Designing a minibinder against a folate pathway kinase

The target is 2-amino-4-hydroxy-6-hydroxymethyldihydropteridine pyrophosphokinase from Planctomycetota.

Target sequence: MSAEKTLNTKVEAHEFVAIALGSNMGDRMELLRRALRAIIDQGVLTDIRASKVYETIAVGERAGGHFLNAVVAGRCTLAPQDVLAACMRVEQSLGRNRAREGQGGPRTIDLDVLFYGRREVRESGLILPHPRMFTRVFVLQPLADIAGDLVLPTQKDSVHFLLASLDQRAVGTCVGMLDC

Starting binder sequence: MSQVDKILALFDKFDNGEDLEIIYEDFLKLSKENPEEFDFYFKRMLKKRGVSFDEDQTGEEIIKELYKKLN

Modelled complex:
């Protein structure tokens, strides 16, 4: 155990970052667990808070069957683009393994960065806070488990209040917990 | 520098208004180095940006189509 590793972590150099996880094909719960493991192993987030896992029925803009959705959040010392790159590597790794084990098809795991501290980020492929998160029950419901009182940039109301203002028919059913 | 990092950098150059022909040639080079990984990351980036494309196309084919539209 090296004291130098812990001494290079600065309080001012970290942000509270959330990542939404979704899967609609294959062993969906196992894919979410593998994605969480990869986030941890790559050092993307520490002091992780993980939501419950919710199952939702695709309605309208989300074709492709029943999703499992969760949100993880924690401390992050990576720049926003490095968080995006890490998420994309996890998606690629888990999607390629699924193709080897079975038939090809739609991507089975999505990782989307939701927010990065209090920053408004606008970079290639990364607009934060995520522009569509505030109207998505499948994002706000799990996020409320771990950050319900949070008020994000561009919003006047907390996550919990925003969730309550959406169509409650879209609320998912809790089907389990992610391991931390 | 990993392939996903190179792709992200090219999208940044595009957004900053850098020379489109050079960016196009750099995307083509990456698409040939590791087509399978490139296709995955490139298509994922296009989806994040709201750009429509035919899922059956290769990344190289999509790059050529997009470049033609921008010129």
């Amino acid at each position: 155990m090296s004291a130098e590793k812990t001494l290079n972590t600065k309080v001012e150099a970290h942000e509270f970052v959330a990542i939404a996880l979704g899967s609609n094909m294959g062993d969906r719960m196992e894919l979410l667990r593998r994605a969480l493991r990869a986030i941890i192993d790559q050092g993307v987030l520490t002091d992780i808070r993980a939501s419950k896992v919710y199952e939702t029925i695709a309605v309208g803009e989300r074709a492709g069957g029943h999703f499992l959705n969760a949100v993880v959040a924690g401390r992050c010392t990576l720049a926003p683009q490095d968080v995006l790159a890490a998420c994309m590597r996890v998606e690629q790794s888990l999607g390629r393994n699924r193709a080897r084990e079975g038939q090809g098809g739609p991507r089975t795991i999505d990782l989307d960065v939701l927010f990065y501290g209090r920053r408004e980020v606008r970079e290639s492929g990364l607009i934060l806070p995520h522009p569509r998160m505030f109207t998505r029950v499948f994002v706000l419901q799990p996020l409320a488990d771990i950050a319900g009182d949070l008020v994000l940039p561009t919003q006047k109301d907390s996550v919990h209040f925003l969730l309550a203002s959406l169509d409650q028919r879209a609320v998912g059913t809790c089907v389990g917990m992610l391991d931390c | 520098m990993s392939q996903v990092d190179k792709i992200l950098a090219l999208f940044d150059k595009f957004d900053n208004g850098e020379d489109l022909e050079i960016i196009y040639e750099d995307f083509l080079k990456l698409s040939k180095e590791n087509p399978e990984e490139f296709d995955f990351y490139f298509k994922r980036m296009l989806k994040k940006r709201g750009v429509s494309f035919d899922e059956d196309q290769t990344g190289e084919e999509i790059i050529k189509e997009l470049y033609k539209k921008l010129n």

All structures and outcomes here are computed, not measured, with each substitution judged by how a prediction rates the interface.

Problem. The starting binder is the first template, meaning the best design so far. In its third helix, Phe40 lies against target Glu91, Gln92 and Arg107, and Tyr41 against target Met88, Arg89 and Gln92. Lys47 is near target Arg107, and Arg49 grazes target Ser124 and Gly125. What does Phe40Ile/Tyr41Phe/Lys47Ile/Arg49Lys do?

Solution. The variant is predicted to destabilize the complex greatly, and it has no reliable placement on the target. Losing the broad ring at position 40 may matter, but the substitutions cannot be judged separately.

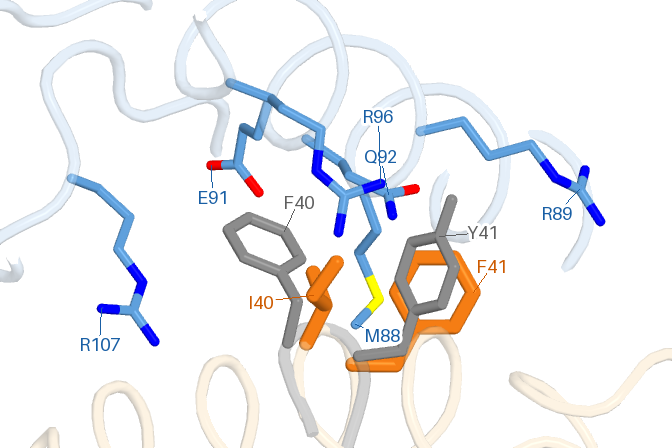
Tyr41Phe and Phe40Ile near target Met88, Arg89, Glu91, Gln92 and Arg107, with old side chains gray, new ones orange and target residues blue. Dashes in these pictures mark polar contacts in a single prediction; a bond that most other predictions lack is treated as absent in the text.

Problem. Binder Tyr41 rests on target Met88, Arg89 and Gln92, while Lys47 sits near the like charge of target Arg107. How does Tyr41Phe/Lys47Glu compare?

Solution. It outperforms in silico and becomes the template. Phe41 keeps the same neighbors without the hydroxyl, and Glu47 forms a salt bridge with Arg107. Turning repulsion into attraction is the likely gain, although this pair does not isolate it.

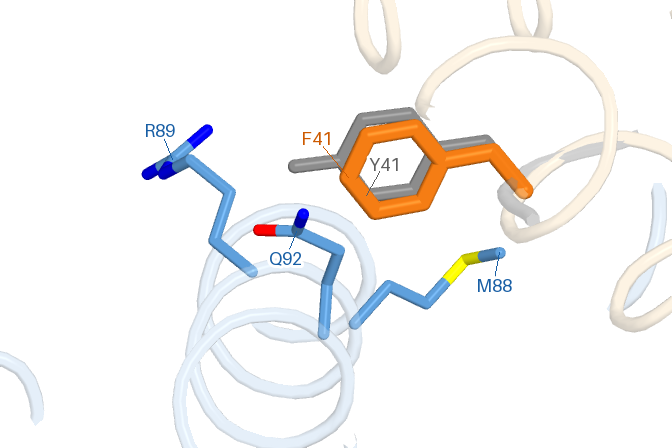
Tyr41Phe beside target Met88, Arg89 and Gln92.

Problem. Binder Arg44, in the third helix, lies along target Met88 and Arg107 and forms salt bridges with target Glu91 and Asp112. What follows from Arg44His?

Solution. The calculation strongly disfavors it and finds no dependable binding arrangement. Histidine is shorter and mostly neutral, so it probably cannot bridge the acidic residues.

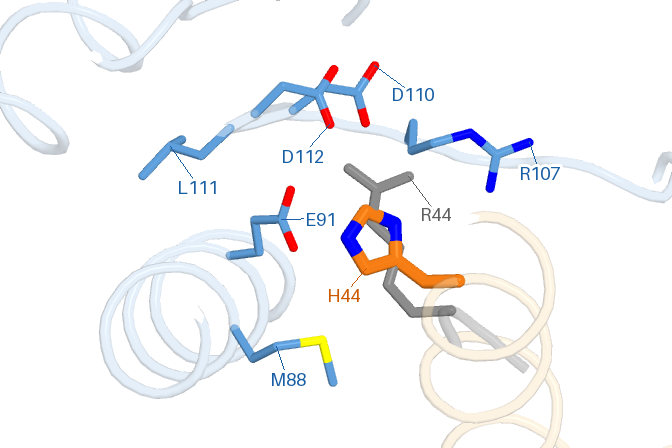
Arg44His with target Met88, Glu91, Arg107 and Asp112.

Problem. Phe11, in the binder's first helix, just brushes target Ser124. What is the effect of Phe11Tyr?

Solution. This variant underperforms in silico. Tyr11 sits more closely against Ser124, and binder Lys48 gains a hydrogen bond to the backbone of target Leu111. These added contacts do not explain the decline.

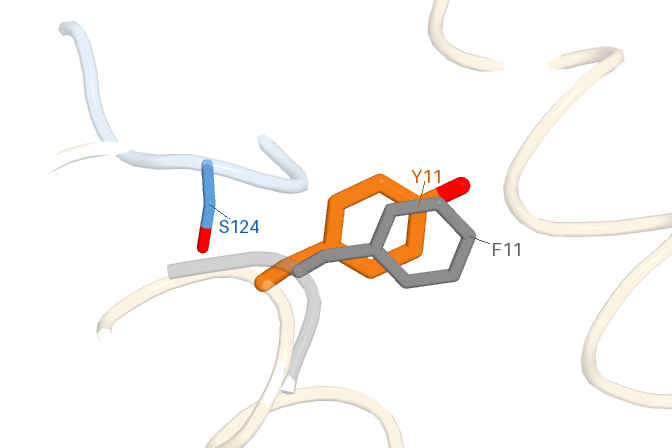
Phe11Tyr next to target Ser124.

Problem. Binder Ala9 makes no lasting target contact, Phe40 meets target Glu91 and Gln92, Arg44 bridges target Glu91 and Asp112, and Met45 rests on target Met88. How does Ala9Asn/Phe40Ile/Arg44Lys/Met45Ala fare?

Solution. A large destabilization is predicted, with the binder's position left uncertain. Lysine keeps the charge but lacks arginine's broad hydrogen-bonding head, and positions 40 and 45 lose nonpolar bulk. Any of these could contribute.

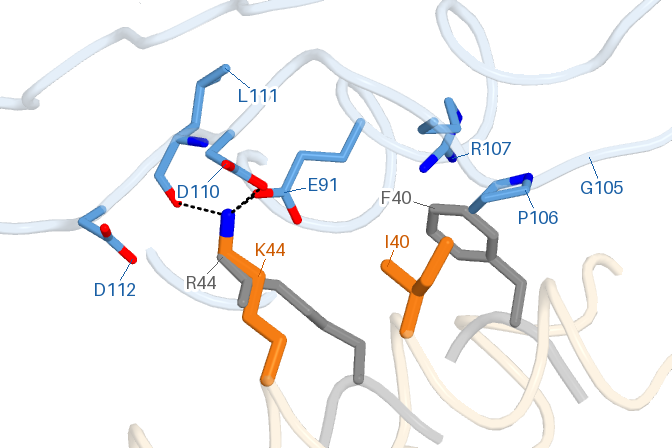
Arg44Lys and Phe40Ile near target Glu91, Arg107 and Asp112.

Problem. Binder Glu37 lightly touches target Arg96, and Phe40 lies on target Glu91 and Gln92. What happens with Glu37Lys/Phe40Tyr?

Solution. The pair is heavily disfavored by the calculation, which cannot place the binder with confidence. Lys37 may be repelled by Arg96, and the added hydroxyl at position 40 may fit poorly.

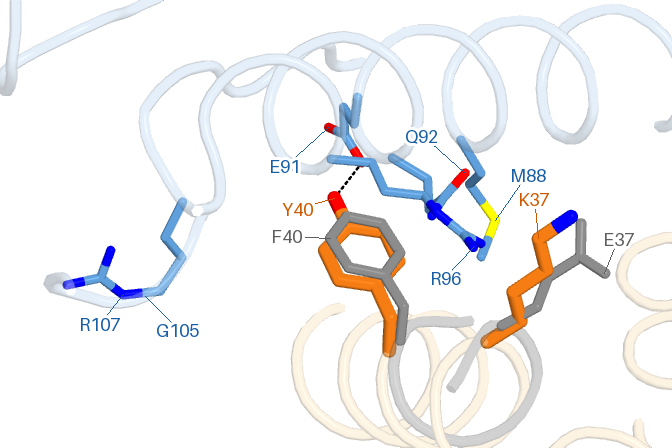
Phe40Tyr and Glu37Lys with target Glu91, Gln92 and Arg96.

Problem. Leu8, in the binder's first helix, contacts target Leu84 and Ala85, and binder Met45 contacts target Met88. What does Leu8Ile/Met45His do?

Solution. It underperforms by a wide margin in silico, and no trustworthy docked structure emerges. This nonpolar patch may accommodate neither the branching of isoleucine near the backbone nor the polar ring of histidine, though either alone could be responsible.

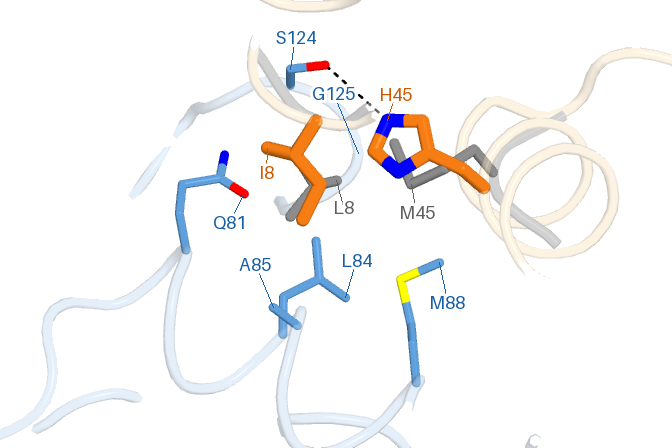
Leu8Ile and Met45His by target Leu84, Ala85 and Met88.

Problem. Binder Glu47 is paired with target Arg107. How does Glu47Ile compare with the template?

Solution. The substitution is predicted to destabilize the complex. Ile47 only skims target Gly102 and Arg107, and binder Arg44 also loses its salt bridge to target Asp112. This single substitution suggests that the acid is useful in itself, perhaps also by steadying the charges around it.

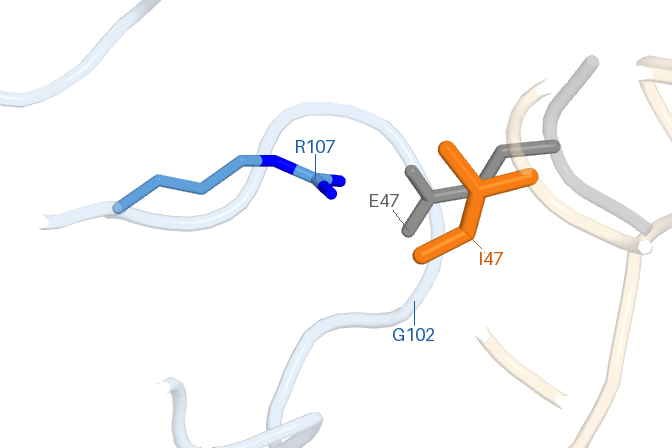
Glu47Ile near target Gly102 and Arg107.

Problem. Binder Arg44 combines packing on target Met88 with salt bridges to target Glu91 and Asp112. What is the result of Arg44Phe?

Solution. The calculation disfavors it sharply and yields no credible placement. A phenyl ring offers nonpolar surface but no charge or hydrogen-bond donors, probably leaving the acids without a partner.

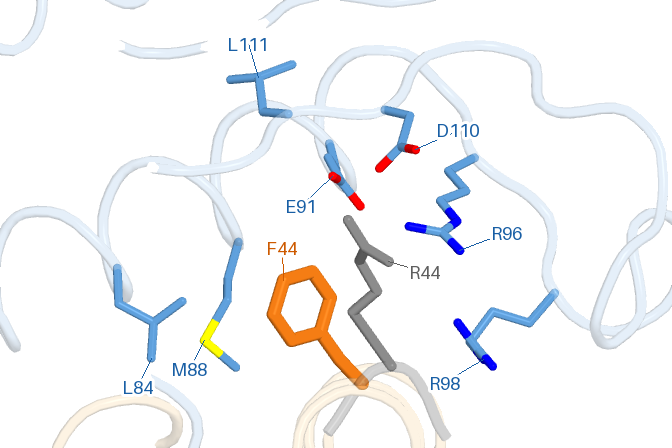
Arg44Phe among target Leu84, Met88, Glu91 and Asp110.

Problem. Binder Asp5 is close to the like-charged target Asp82, Glu36 and Glu37 graze target Arg96, and Phe41 covers target Met88, Arg89 and Gln92. What does Asp5Glu/Glu36Lys/Glu37Asp/Phe41Leu do?

Solution. The prediction is essentially unchanged, so the template stays. Glu5 brushes Arg89, Lys36 brushes target Gly102 and Gln103, Asp37 forms a salt bridge with Arg96, and Leu41 retains only Gln92. The new charge pair may offset the lost packing, or these positions may simply be tolerant.

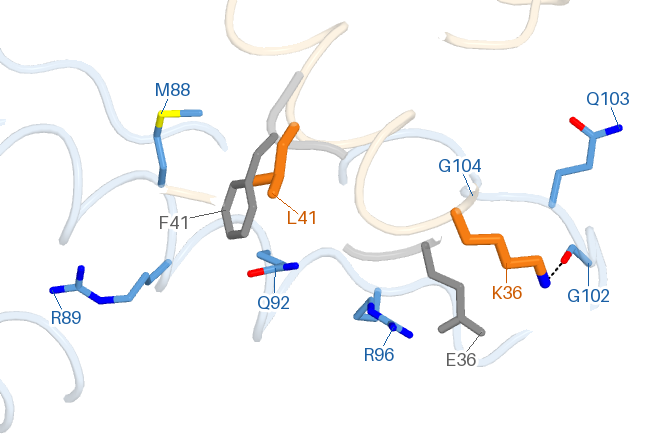
Phe41Leu and Glu36Lys with target Met88, Arg89, Gln92, Gly102 and Gln103.

Problem. Asp12, in the binder's first helix, hydrogen bonds to target Ser124, while Arg44 pairs with target Glu91 and Asp112. How does Asp12Leu/Arg44Gln fare?

Solution. It underperforms in silico. Leu12 has no persistent contact, and Gln44 replaces the salt bridges with a hydrogen bond to Glu91. A flexible polar side chain may preserve part of arginine's role, but the cost cannot be divided between the substitutions.

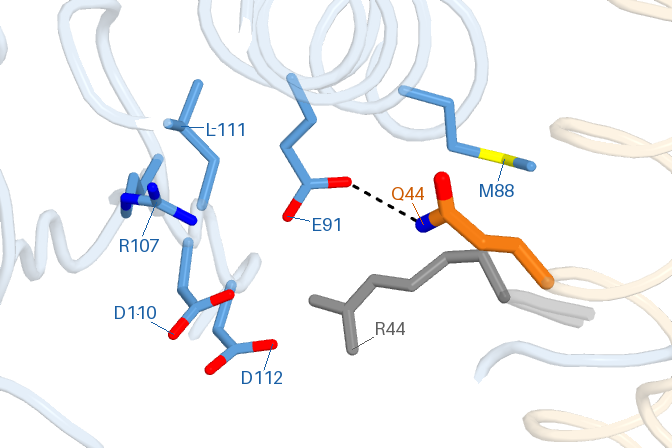
Arg44Gln with target Met88, Glu91, Arg107 and Asp112.

Problem. Binder Phe11 makes only glancing contact with target Ser124. What follows from Phe11Leu?

Solution. Destabilization is predicted, and Leu11 makes no steady contact with the target. Since tyrosine is also disfavored here, phenylalanine's particular size and nonpolar character may matter, possibly for the binder's own packing.

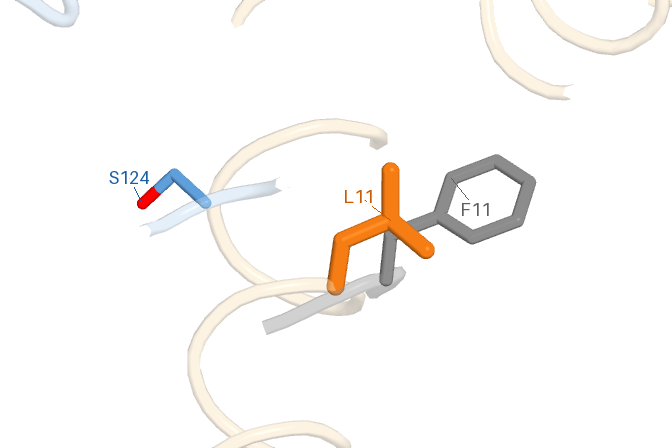
Phe11Leu beside target Ser124.

Problem. Binder Asp12 hydrogen bonds to target Ser124, Glu36 grazes target Arg96, Arg44 bridges target Glu91 and Asp112, and Glu47 pairs with target Arg107. What does Asp12Asn/Glu36Asp/Arg44Phe/Glu47Asp do?

Solution. The variant is strongly disfavored by the calculation, and its docking is unresolved. Arg44Phe alone has a similar effect, so little can be learned about the other substitutions.

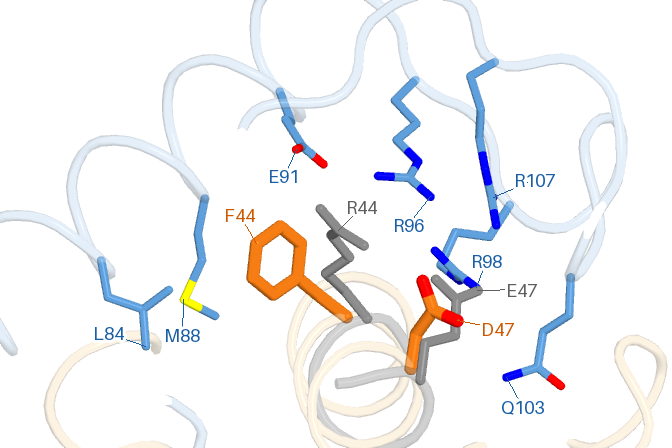
Arg44Phe and Glu47Asp near target Met88, Glu91 and Arg107.

Problem. Binder Phe11 skims target Ser124, and Phe40 rests on target Glu91 and Gln92. How does Phe11Thr/Phe40Tyr compare?

Solution. The pair is predicted to destabilize the complex. Neither new residue holds a target contact, and the binder shifts. Its Ser2 and Val4 now meet target Gln92, and Leu8 meets target Met88, while Val4 leaves target Ala85 and Asp12 loses a hydrogen bond to Ser124. The phenylalanines may help set the binder's orientation.

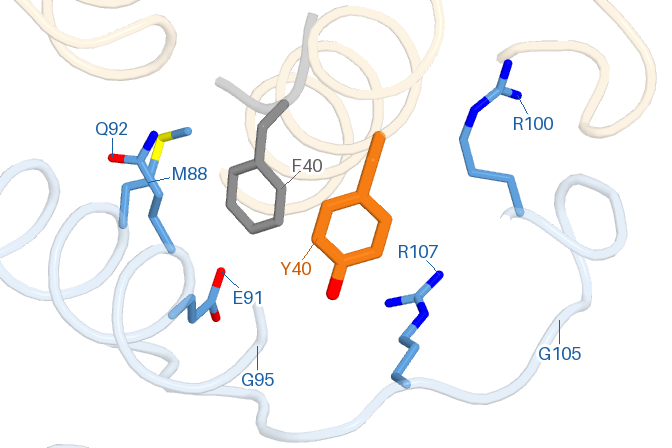
Phe40Tyr with target Met88, Glu91, Gln92 and Arg107.

Problem. Arg49, in the binder's third helix, lightly touches the target loop at Ser124 and Gly125. What is the effect of Arg49Val?

Solution. It greatly outperforms in silico and becomes the template. Val49 touches the same residues just as lightly, and binder Asp12 loses a hydrogen bond to Ser124, so the contacts do not account for the gain. A compact, uncharged side chain may fit beside this loop more easily than a long, charged one.

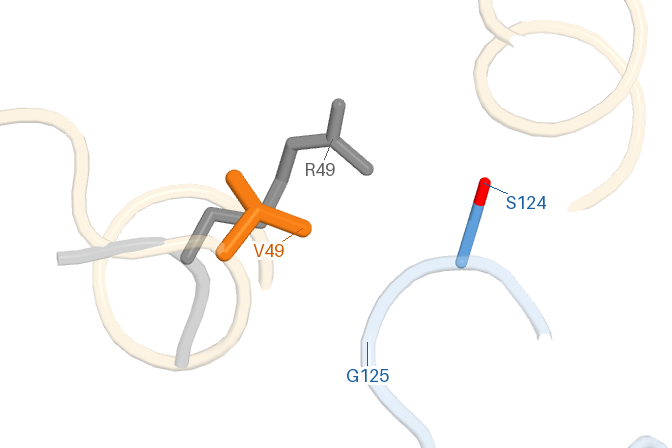
Arg49Val next to target Ser124 and Gly125.

Problem. Ser2, near the binder's amino terminus, grazes target Arg89, while binder Gln3, Leu28 and Thr58 have no regular target contact. What does Ser2Asp/Gln3Met/Leu28Ile/Thr58Ser do?

Solution. The variant is predicted to stabilize the complex and becomes the template. Asp2 forms a salt bridge with Arg89, and binder Asp5 is no longer close to target Asp82. Met3, Ile28 and Ser58 still make no steady contact. Better charge matching is a plausible cause, but no substitution is tested alone.

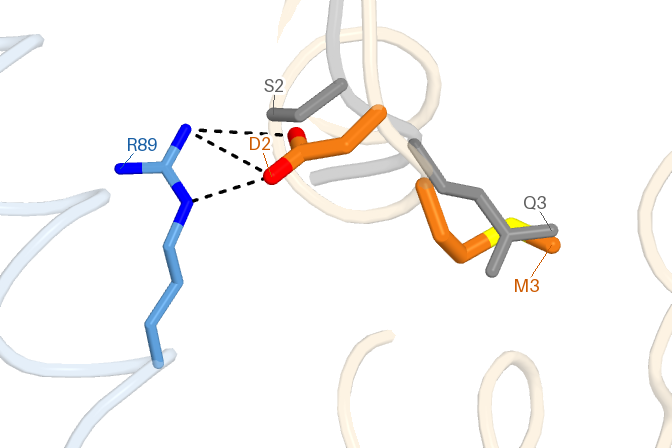
Ser2Asp and Gln3Met near target Arg89.

This last template is the best design overall. It carries Ser2Asp/Gln3Met/Leu28Ile/Tyr41Phe/Lys47Glu/Arg49Val/Thr58Ser, has a confidently modelled interface, and far outperforms the starting binder in silico.

Final binder sequence: MDMVDKILALFDKFDNGEDLEIIYEDFIKLSKENPEEFDFFFKRMLEKVGVSFDEDQSGEEIIKELYKKLN

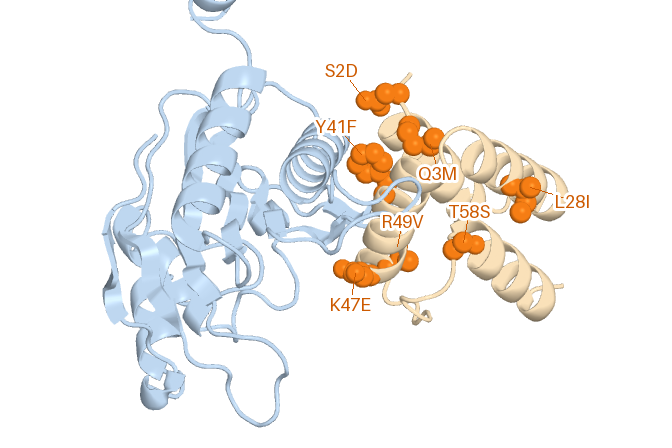
The final complex, with the target pale blue, the binder pale orange and side chains that differ from the start as orange spheres.

The predictions favor a binder that covers the target helix around Met88 with nonpolar side chains. Binder Val4 and Leu8 lie over target Ala85, while Phe41 and Met45 meet target Met88 and Phe40 lies across target Glu91, Gln92 and Arg107. Every variant that replaces Leu8, Phe40 or Met45 is disfavored, though always with other substitutions present. Position 41 appears more forgiving.

Around this patch, the predictions favor complementary charges. Binder Arg44 has the clearest support, reaching target Glu91, Asp112 and the Leu111 backbone, with binder Lys48 also pairing with Asp112. Acidic side chains suit the target's arginines, with binder Glu47 at Arg107 and binder Asp2 and Asp5 at Arg89. Beside the target's Ser124 loop, the calculation prefers phenylalanine at binder position 11 and a compact valine at 49, while binder Asp15 supplies a hydrogen bond. It argues against replacing Arg44, especially with a ring, against a nonpolar or positive residue at 47, and against assuming that a lightly touching residue such as Phe11 is free to change.